# Mutating an antibody Fv against a Bacillus CoA-binding domain-containing protein

The target is a CoA-binding domain-containing protein from Bacillus.

Target sequence: MELLILKGCSRQRTRTFIVGTNTRHARELWQDLKKRFPQYKYPQFVSMNPAKLDGVNPSETVLILLPGYSRNPIINCYEFQWLKENAIEVIHINEEEIK

Starting Fv, with heavy and light chains each numbered sequentially: VH: QVQLVESGGGVVQPGRSLRLSCAASGFTFSNNFMHWVRQAPGKGLEWVAVILPFGDNTYSVDSVKGRFTISRDNSKNTLFLQMNSLRAEDTAVYYCAKTYYDDETEDTTQVWGQGTTVTVSS VL: QSVLTQPPSVSAAPGQKVTISCSGSSSNIRVSFVSWYQQLPGTAPKLLIYDNSYRESGIPDRFSGSKSGTSTTLGITGLQTGDEADYYCGTLDSSSSLWVFGGGTKLTVL

The predicted pose of the binder on its target:
């Protein structure tokens, strides 16, 4: 991790989390979006289960919020709120970006 | 068997309050979205409010904001709708419903109660 | 005015087929899963179709759902007199975070 900072160029060590209403919704919408975000080839789709966010480092994380994400129960979890407040970047996708 | 049973409806004058209850059984109540949906006489369905699982996040239709409060008591498996400052246009059958689904399973069920009637008239 | 637009009524003879349309927008039908509900006279609504096209348990395969763009359609084949009911489309509206319904369609079997 820290060695990436010392090299003077960025390396893509970021983790990307995609949040929709549930995992299936996020995966289906992402199929339409992924060509616009080629840097995120292997994103993780966020479930309602907060345990899967345990140990996630926000300073290495990009969070992508799809239309309807506010209905995912994960939003009530401390793990998600902490991640949302501290991630490198939080990207809100509006419905007009979905084809 | 999943069951939702509404109660607390009645006839009231405009400006009064009512509290609706929905007793739930046959599923893990705390893991579910809980909803109030209403239907005015001879009209279609209108979604009124939702409370998310695992917290206090709620959303409601603008026409009831500031007047209606959705809440739940997970220890008693009970959903509530506190209705203040009632108006004639709030006259409807009020249904309790659940629509939660797990990320690991499809949302396969939206179970509805049989409804409780609220009549607001002078 | 409903966020989702349905025809107020449709009719067909027993044994025939009918389709019921539902038009919405990019903030609901295009980005959210669609459900269809049946309401028989004097009863609570019942789920028919969820996730755009999947039938609820116990719903016969003569009921079908589809979605394209900002529109969704309920199809019913082999109409029976017991299918006479009101039918509603519903989906999440992402801009309000509320579930929204169409205005309903009365199906008459003649």
């Amino acid at each position: 991790m820290e060695l990436l900072i010392l090299k003077g160029c960025s390396r893509q060590r970021t983790r990307t989390f995609i949040v929709g209403t549930n995992t299936r919704h996020a995966r289906e919408l992402w199929q339409d979006l992924k060509k616009r975000f080629p840097q995120y080839k292997y994103p993780q789709f966020v479930s309602m289960n907060p345990a899967k966010l345990d140990g996630v480092n926000p300073s290495e994380t990009v969070l992508i919020l799809l239309p309807g994400y506010s209905r995912n129960p994960i939003i009530n979890c401390y793990e998600f709120q902490w991640l949302k407040e501290n991630a490198i970047e939080v990207i809100h996708i509006n419905e007009e970006e979905i084809k | 068997q999943v069951q939702l049973v509404e109660s607390g409806g009645g006839v009231v004058q405009p400006g009064r309050s009512l509290r609706l209850s929905c007793a739930a059984s046959g599923f893990t109540f705390s893991n579910n979205f809980m909803h109030w949906v209403r239907q005015a006489p001879g009209k279609g369905l209108e979604w009124v409010a939702v409370i998310l699982p695992f917290g206090d996040n709620t959303y409601s239709v603008d026409s009831v904001k500031g007047r209606f409060t959705i809440s739940r008591d997970n220890s008693k498996n009970t959903l509530f709708l506190q209705m203040n400052s009632l108006r004639a246009e709030d006259t409807a059958v009020y249904y309790c419903a659940k629509t939660y689904y797990d990320d690991e399973t499809e949302d396969t069920t939206q179970v509805w109660g049989q409804g409780t009637t609220v009549t607001v008239s002078s | 005015q409903s966020v989702l637009t349905q025809p107020p009524s449709v009719s067909a003879a027993p044994g025939q087929k009918v389709t019921i349309s539902c038009s919405g927008s990019s903030s609901n039908i295009r980005v959210s899963f669609v459900s269809w509900y049946q309401q028989l006279p004097g009863t609570a609504p019942k789920l028919l179709i969820y996730d755009n096209s999947y039938r609820e348990s116990g719903i016969p395969d003569r009921f079908s759902g589809s979605k394209s763009g900002t529109s969704t359609t309920l199809g019913i084949t082999g109409l029976q007199t017991g299918d006479e009911a009101d039918y509603y489309c519903g989906t999440l509206d992402s801009s309000s975070s509320l579930w929204v319904f169409g205005g309903g369609t009365k199906l008459t079997v003649l």

Every structure and binding effect described here is computed, and none is measured.

## Light S97D

What is light S97D, in CDR-L3, likely to do to binding?

It is predicted to enhance binding, and this design becomes the incumbent, the best so far and the base for further mutations. Like the serine, light Asp97 hydrogen-bonds to target Ser70 and, through its backbone, to target Arg71. The unchanged contacts do not explain the gain, though a negative charge may suit the nearby arginine.

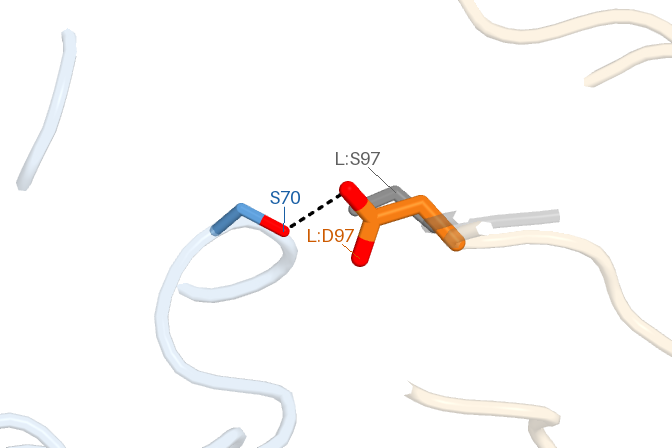
Light S97D beside target Ser70, with the old side chain gray, the new one orange and the target blue. These views use one predicted model apiece and draw its polar contacts as dashes; the text goes by what most predictions agree on, which may be fewer bonds.

## Heavy F33Y

After heavy F33Y, in CDR-H1, does the Fv attach better than before?

No, its predicted binding is about as before, so the incumbent stays. Either ring rests against target Pro73, and tyrosine adds a hydrogen bond to the backbone of target Arg71. Elsewhere, heavy Asn57 gains contact with target Ile75 and Asn76 while heavy Phe54 leaves target Pro73, so the gains and losses may cancel.

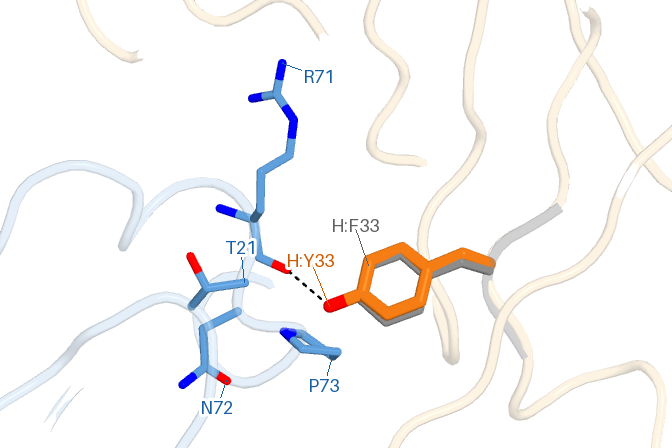
Heavy F33Y with target Thr21, Arg71, Asn72 and Pro73.

## Heavy F33L and light R30G

Is complex formation favoured or disfavoured by heavy F33L together with light R30G, in CDR-L1?

It is strongly disfavoured in the prediction, and both mutations are dropped. In the incumbent, heavy Phe33 lies against target Pro73, while light Arg30 hydrogen-bonds to the backbone of target Ile98 and touches target Lys99. The new design cannot be placed reliably on the target, and either shortened side chain could be responsible.

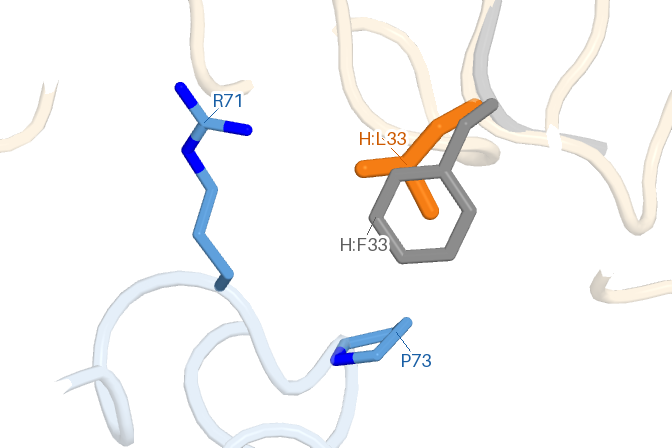
Heavy F33L, superimposed on the incumbent's pose, near target Arg71 and Pro73.

## Light L98I

Does light L98I, in CDR-L3, hurt or help binding?

It helps predicted binding and is carried forward. Leucine and isoleucine both merely graze target Arg71, so the local contacts offer no explanation. Light Tyr54 gains contact with target Arg24, which suggests an indirect effect on how the light chain sits.

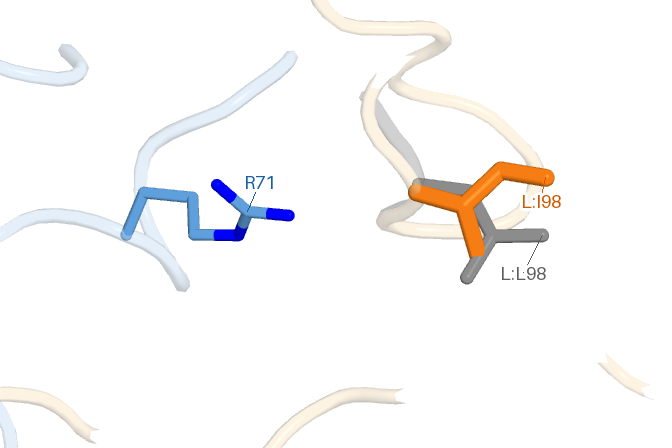
Light L98I beside target Arg71.

## Heavy N57E

What is heavy N57E, in CDR-H2, likely to do to binding?

It is expected to diminish binding greatly, so the incumbent stands. Heavy Asn57 sits against target Asn76, whereas the glutamate design yields no dependable model of the complex. A negative charge may be poorly tolerated beside this neutral polar residue.

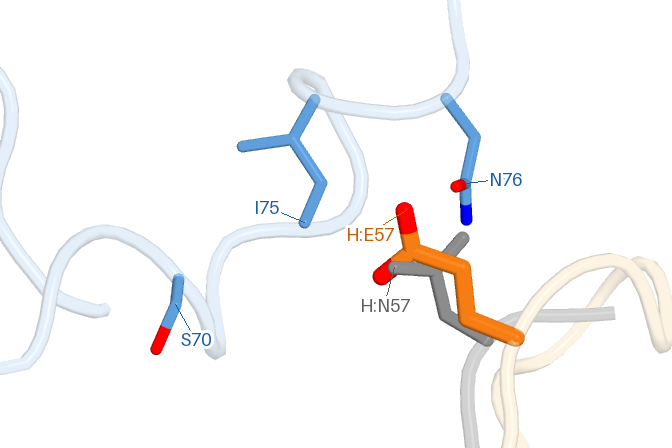
Heavy N57E, overlaid on the incumbent's pose, with target Ser70, Ile75 and Asn76.

## Heavy L52Y

Does the Fv attach better after heavy L52Y, in CDR-H2?

No, it is predicted to attach far less well, and leucine stays. Heavy Leu52 rests against target Arg71. Tyrosine keeps that contact, reaches target Pro73, and hydrogen-bonds to the target's Arg71 and Ser70 backbone. However, heavy Tyr59 loses its own bond to that backbone, heavy Tyr101 leaves target Arg24, and light Ser95 loses its bond to target Glu95. The larger ring probably makes its contacts at the expense of the wider fit.

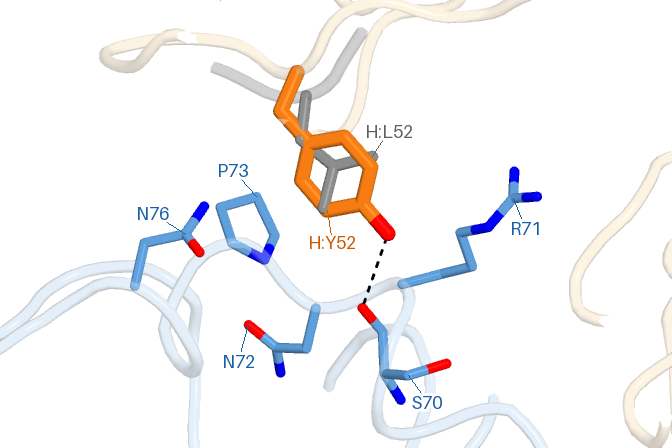
Heavy L52Y among target Ser70, Arg71, Asn72, Pro73 and Asn76.

## Heavy E104L

Is complex formation favoured or disfavoured by heavy E104L, in CDR-H3?

It is predicted to be disfavoured, so glutamate is retained. Heavy Glu104 forms a salt bridge with target Lys52, while uncharged leucine finds no lasting contact. Heavy Glu106 also loses its packing and salt bridge with target Arg24. The loop appears to benefit from pairing its acids with these basic residues.

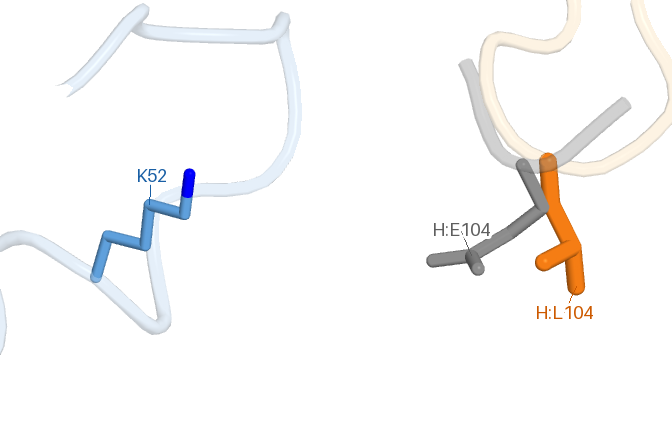
Heavy E104L beside target Lys52.

## Heavy F54M and Y59F

Do heavy F54M and Y59F, both in CDR-H2, hurt or help binding?

They hurt predicted binding badly, and neither is kept. Heavy Phe54 covers target Met48 and Pro73. Heavy Tyr59 lies along target Ser70 and Arg71 and hydrogen-bonds to the serine's backbone. The mutations remove a ring and a hydroxyl, respectively, but they come together and give no trustworthy pose, so their effects cannot be separated.

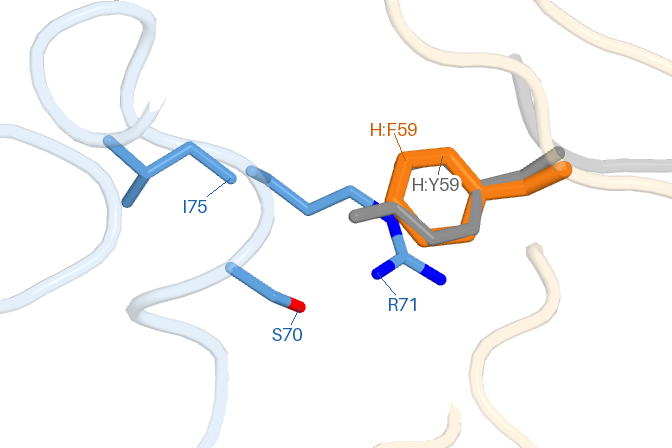
Heavy Y59F with target Ser70, Arg71 and Ile75.

## Heavy L52H and light F33T

What is heavy L52H, combined with light F33T in CDR-L1, likely to do to binding?

The pair sharply diminishes computed binding, leaving the incumbent in place. Heavy Leu52 contacts target Arg71, and light Phe33 spans target Arg24, His25 and Glu28. Both replacements are more polar and might weaken this packing, but the new complex is too uncertain to show which matters.

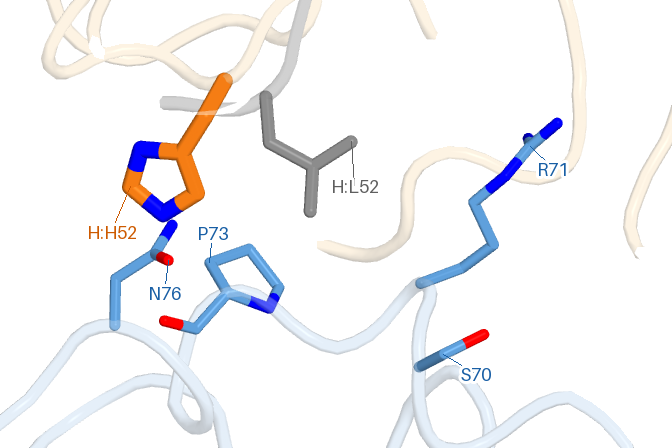
Heavy L52H, placed on the incumbent's pose, with target Ser70, Arg71, Pro73 and Asn76.

## Heavy N57D and D107N

After heavy N57D in CDR-H2 and heavy D107N in CDR-H3, does the Fv attach better?

No, it is expected to attach much less well, and both are discarded. Heavy Asn57 touches target Asn76, heavy Asp107 has no consistent partner, and the mutated Fv finds no convincing position. The resemblance to heavy N57E suggests that an acid at that site is the problem, although this design does not isolate it.

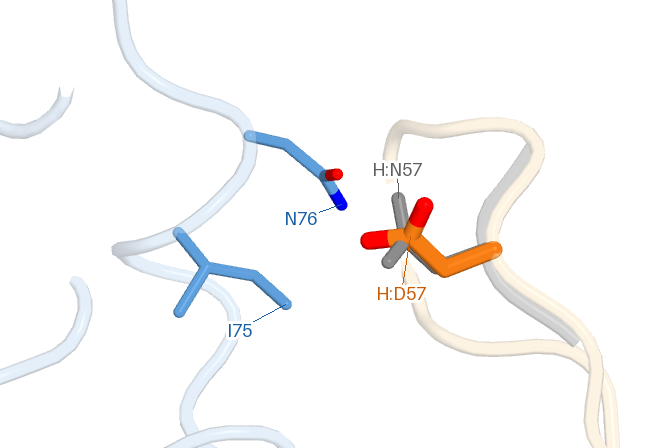
Heavy N57D near target Ile75 and Asn76.

## Light F33L

Is complex formation favoured or disfavoured by light F33L, in CDR-L1?

It is strongly favoured in the prediction, making this design the incumbent. Phenylalanine contacts target Arg24, His25 and Glu28, of which leucine keeps only His25. Heavy Tyr101 also leaves target Arg24, and light Ser94 and Ser95 lose their hydrogen bonds to target Glu95. These losses do not explain the gain. Possibly a smaller hydrophobic side chain fits this helix more comfortably.

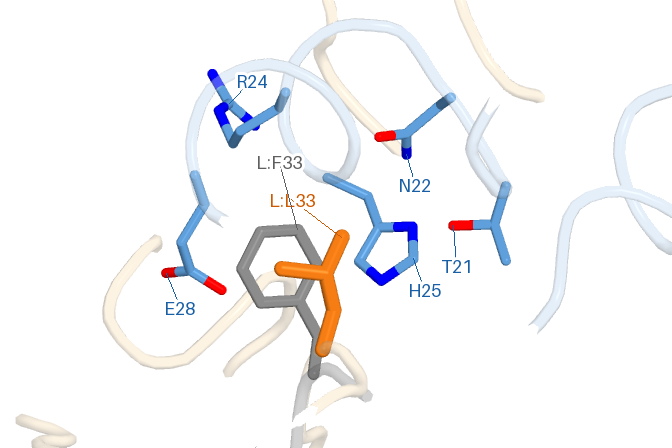
Light F33L with target Thr21, Asn22, Arg24, His25 and Glu28.

## Light R30Y

Does light R30Y, in CDR-L1, hurt or help binding?

It hurts modelled binding, so arginine remains. Light Arg30 hydrogen-bonds to the backbones of target Glu95 and Ile98 and leans on target Lys99. Tyrosine only rests against target Ile98. A long, flexible hydrogen-bond donor seems better suited to the backbone carbonyls at this end of the target.

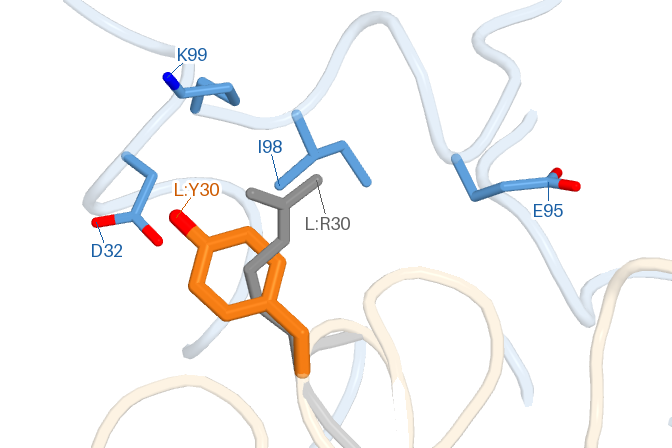
Light R30Y with target Asp32, Glu95, Ile98 and Lys99.

## Light S32N

What is light S32N, in CDR-L1, likely to do to binding?

Likely nothing: predicted binding is about the same, and the incumbent stays. Light Ser32 scarcely reaches target His25, whereas asparagine hydrogen-bonds to it. The new bond may only repay the cost of taking these polar groups away from water.

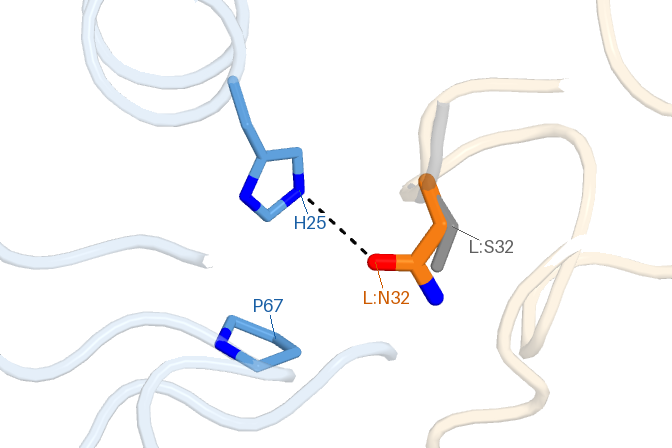
Light S32N near target His25 and Pro67.

## Heavy Y59W

Does the Fv attach better after heavy Y59W, in CDR-H2?

No, it is predicted to attach less well, so tyrosine is kept. Tryptophan still lies against target Ser70 and Arg71 but loses the hydrogen bond to the serine's backbone. CDR-H3 contacts also change: heavy Asp103 trades target Ser47 for Asn22 and Thr23, and heavy Glu106 loses hydrogen bonds to target Thr23 and Arg24. Both the missing hydroxyl and the added bulk may contribute.

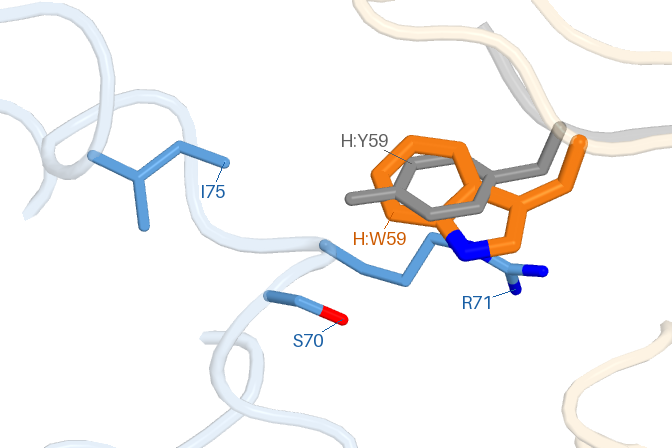
Heavy Y59W with target Ser70, Arg71 and Ile75.

## Heavy D103A

Is complex formation favoured or disfavoured by heavy D103A, in CDR-H3?

Neither, as predicted formation is about the same, and the incumbent holds. Heavy Asp103 hydrogen-bonds to target Ser47 and the backbone of target Met48, against which it also packs. Alanine just brushes target Ser47 and Asn49, and light Asp97 loses its bond to target Ser70. These interactions apparently bring little net benefit.

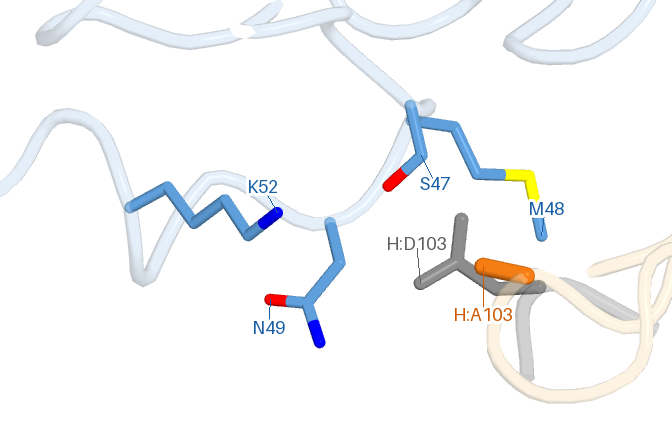
Heavy D103A with target Ser47, Met48, Asn49 and Lys52.

## Light E56Q and W99D

Do light E56Q in CDR-L2 and light W99D in CDR-L3 hurt or help binding?

They help predicted binding, and both join the incumbent. Light Trp99 hardly meets target Arg71, but aspartate forms a salt bridge with it. Light position 56 has no stable target contact before or after. Light Ser94 and Ser95 regain their bonds to target Glu95, while light Ser27, Arg30 and Asp97 lose contacts with target Glu95, Lys99 and Ser70, respectively. The salt bridge is a plausible cause, but neither mutation is tested alone.

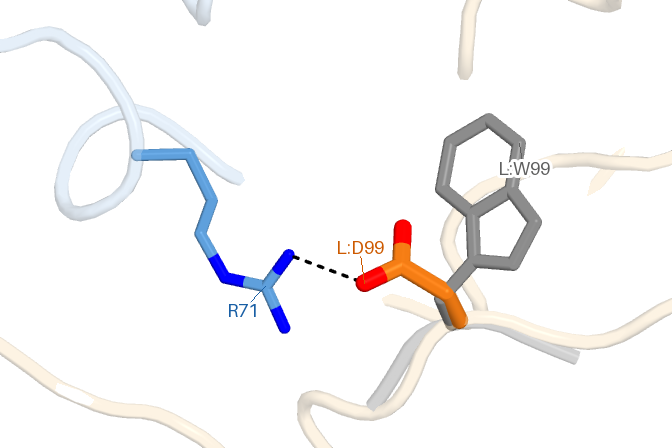
Light W99D beside target Arg71.

## The final design

The best design overall carries light F33L, E56Q, S97D, L98I and W99D with the original heavy chain. Its interface is modelled with confidence, and its predicted binding is far better than that of the starting Fv.

Final sequence: VH: QVQLVESGGGVVQPGRSLRLSCAASGFTFSNNFMHWVRQAPGKGLEWVAVILPFGDNTYSVDSVKGRFTISRDNSKNTLFLQMNSLRAEDTAVYYCAKTYYDDETEDTTQVWGQGTTVTVSS VL: QSVLTQPPSVSAAPGQKVTISCSGSSSNIRVSLVSWYQQLPGTAPKLLIYDNSYRQSGIPDRFSGSKSGTSTTLGITGLQTGDEADYYCGTLDSSSDIDVFGGGTKLTVL

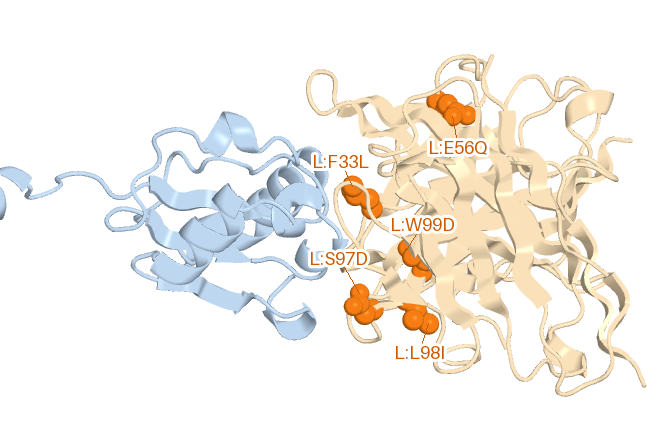
The whole final complex, with the target pale blue, the Fv pale orange and the mutated side chains as orange spheres.

## What this target wants from a binder

The predictions favour acids facing the target's basic residues. Light Asp97 and Asp99 pair with target Arg71, light Asp51 with target Arg24, and heavy Glu106 with target Arg24 and Arg27. Heavy Glu104 is also preferred to leucine, although its bridge to target Lys52 is not seen in the final complex.

Along target Ser70 to Asn76, they favour the original heavy-chain surface: an aromatic ring at 33, leucine at 52, neutral asparagine at 57 and hydrogen-bonding tyrosine at 59. Heavy Pro53 and Phe54 complete the packing around target Pro73.

On the light chain, they favour leucine over phenylalanine at 33, facing target His25, along with isoleucine at 98 and an arginine at 30 to reach the backbone of target Ile98.

They argue against acids at heavy 57, larger rings at heavy 52 or 59, and the paired replacements of packing residues tried here. Extra contacts alone are a poor guide, since a new hydrogen bond can leave predicted binding unchanged and a smaller side chain can greatly improve it.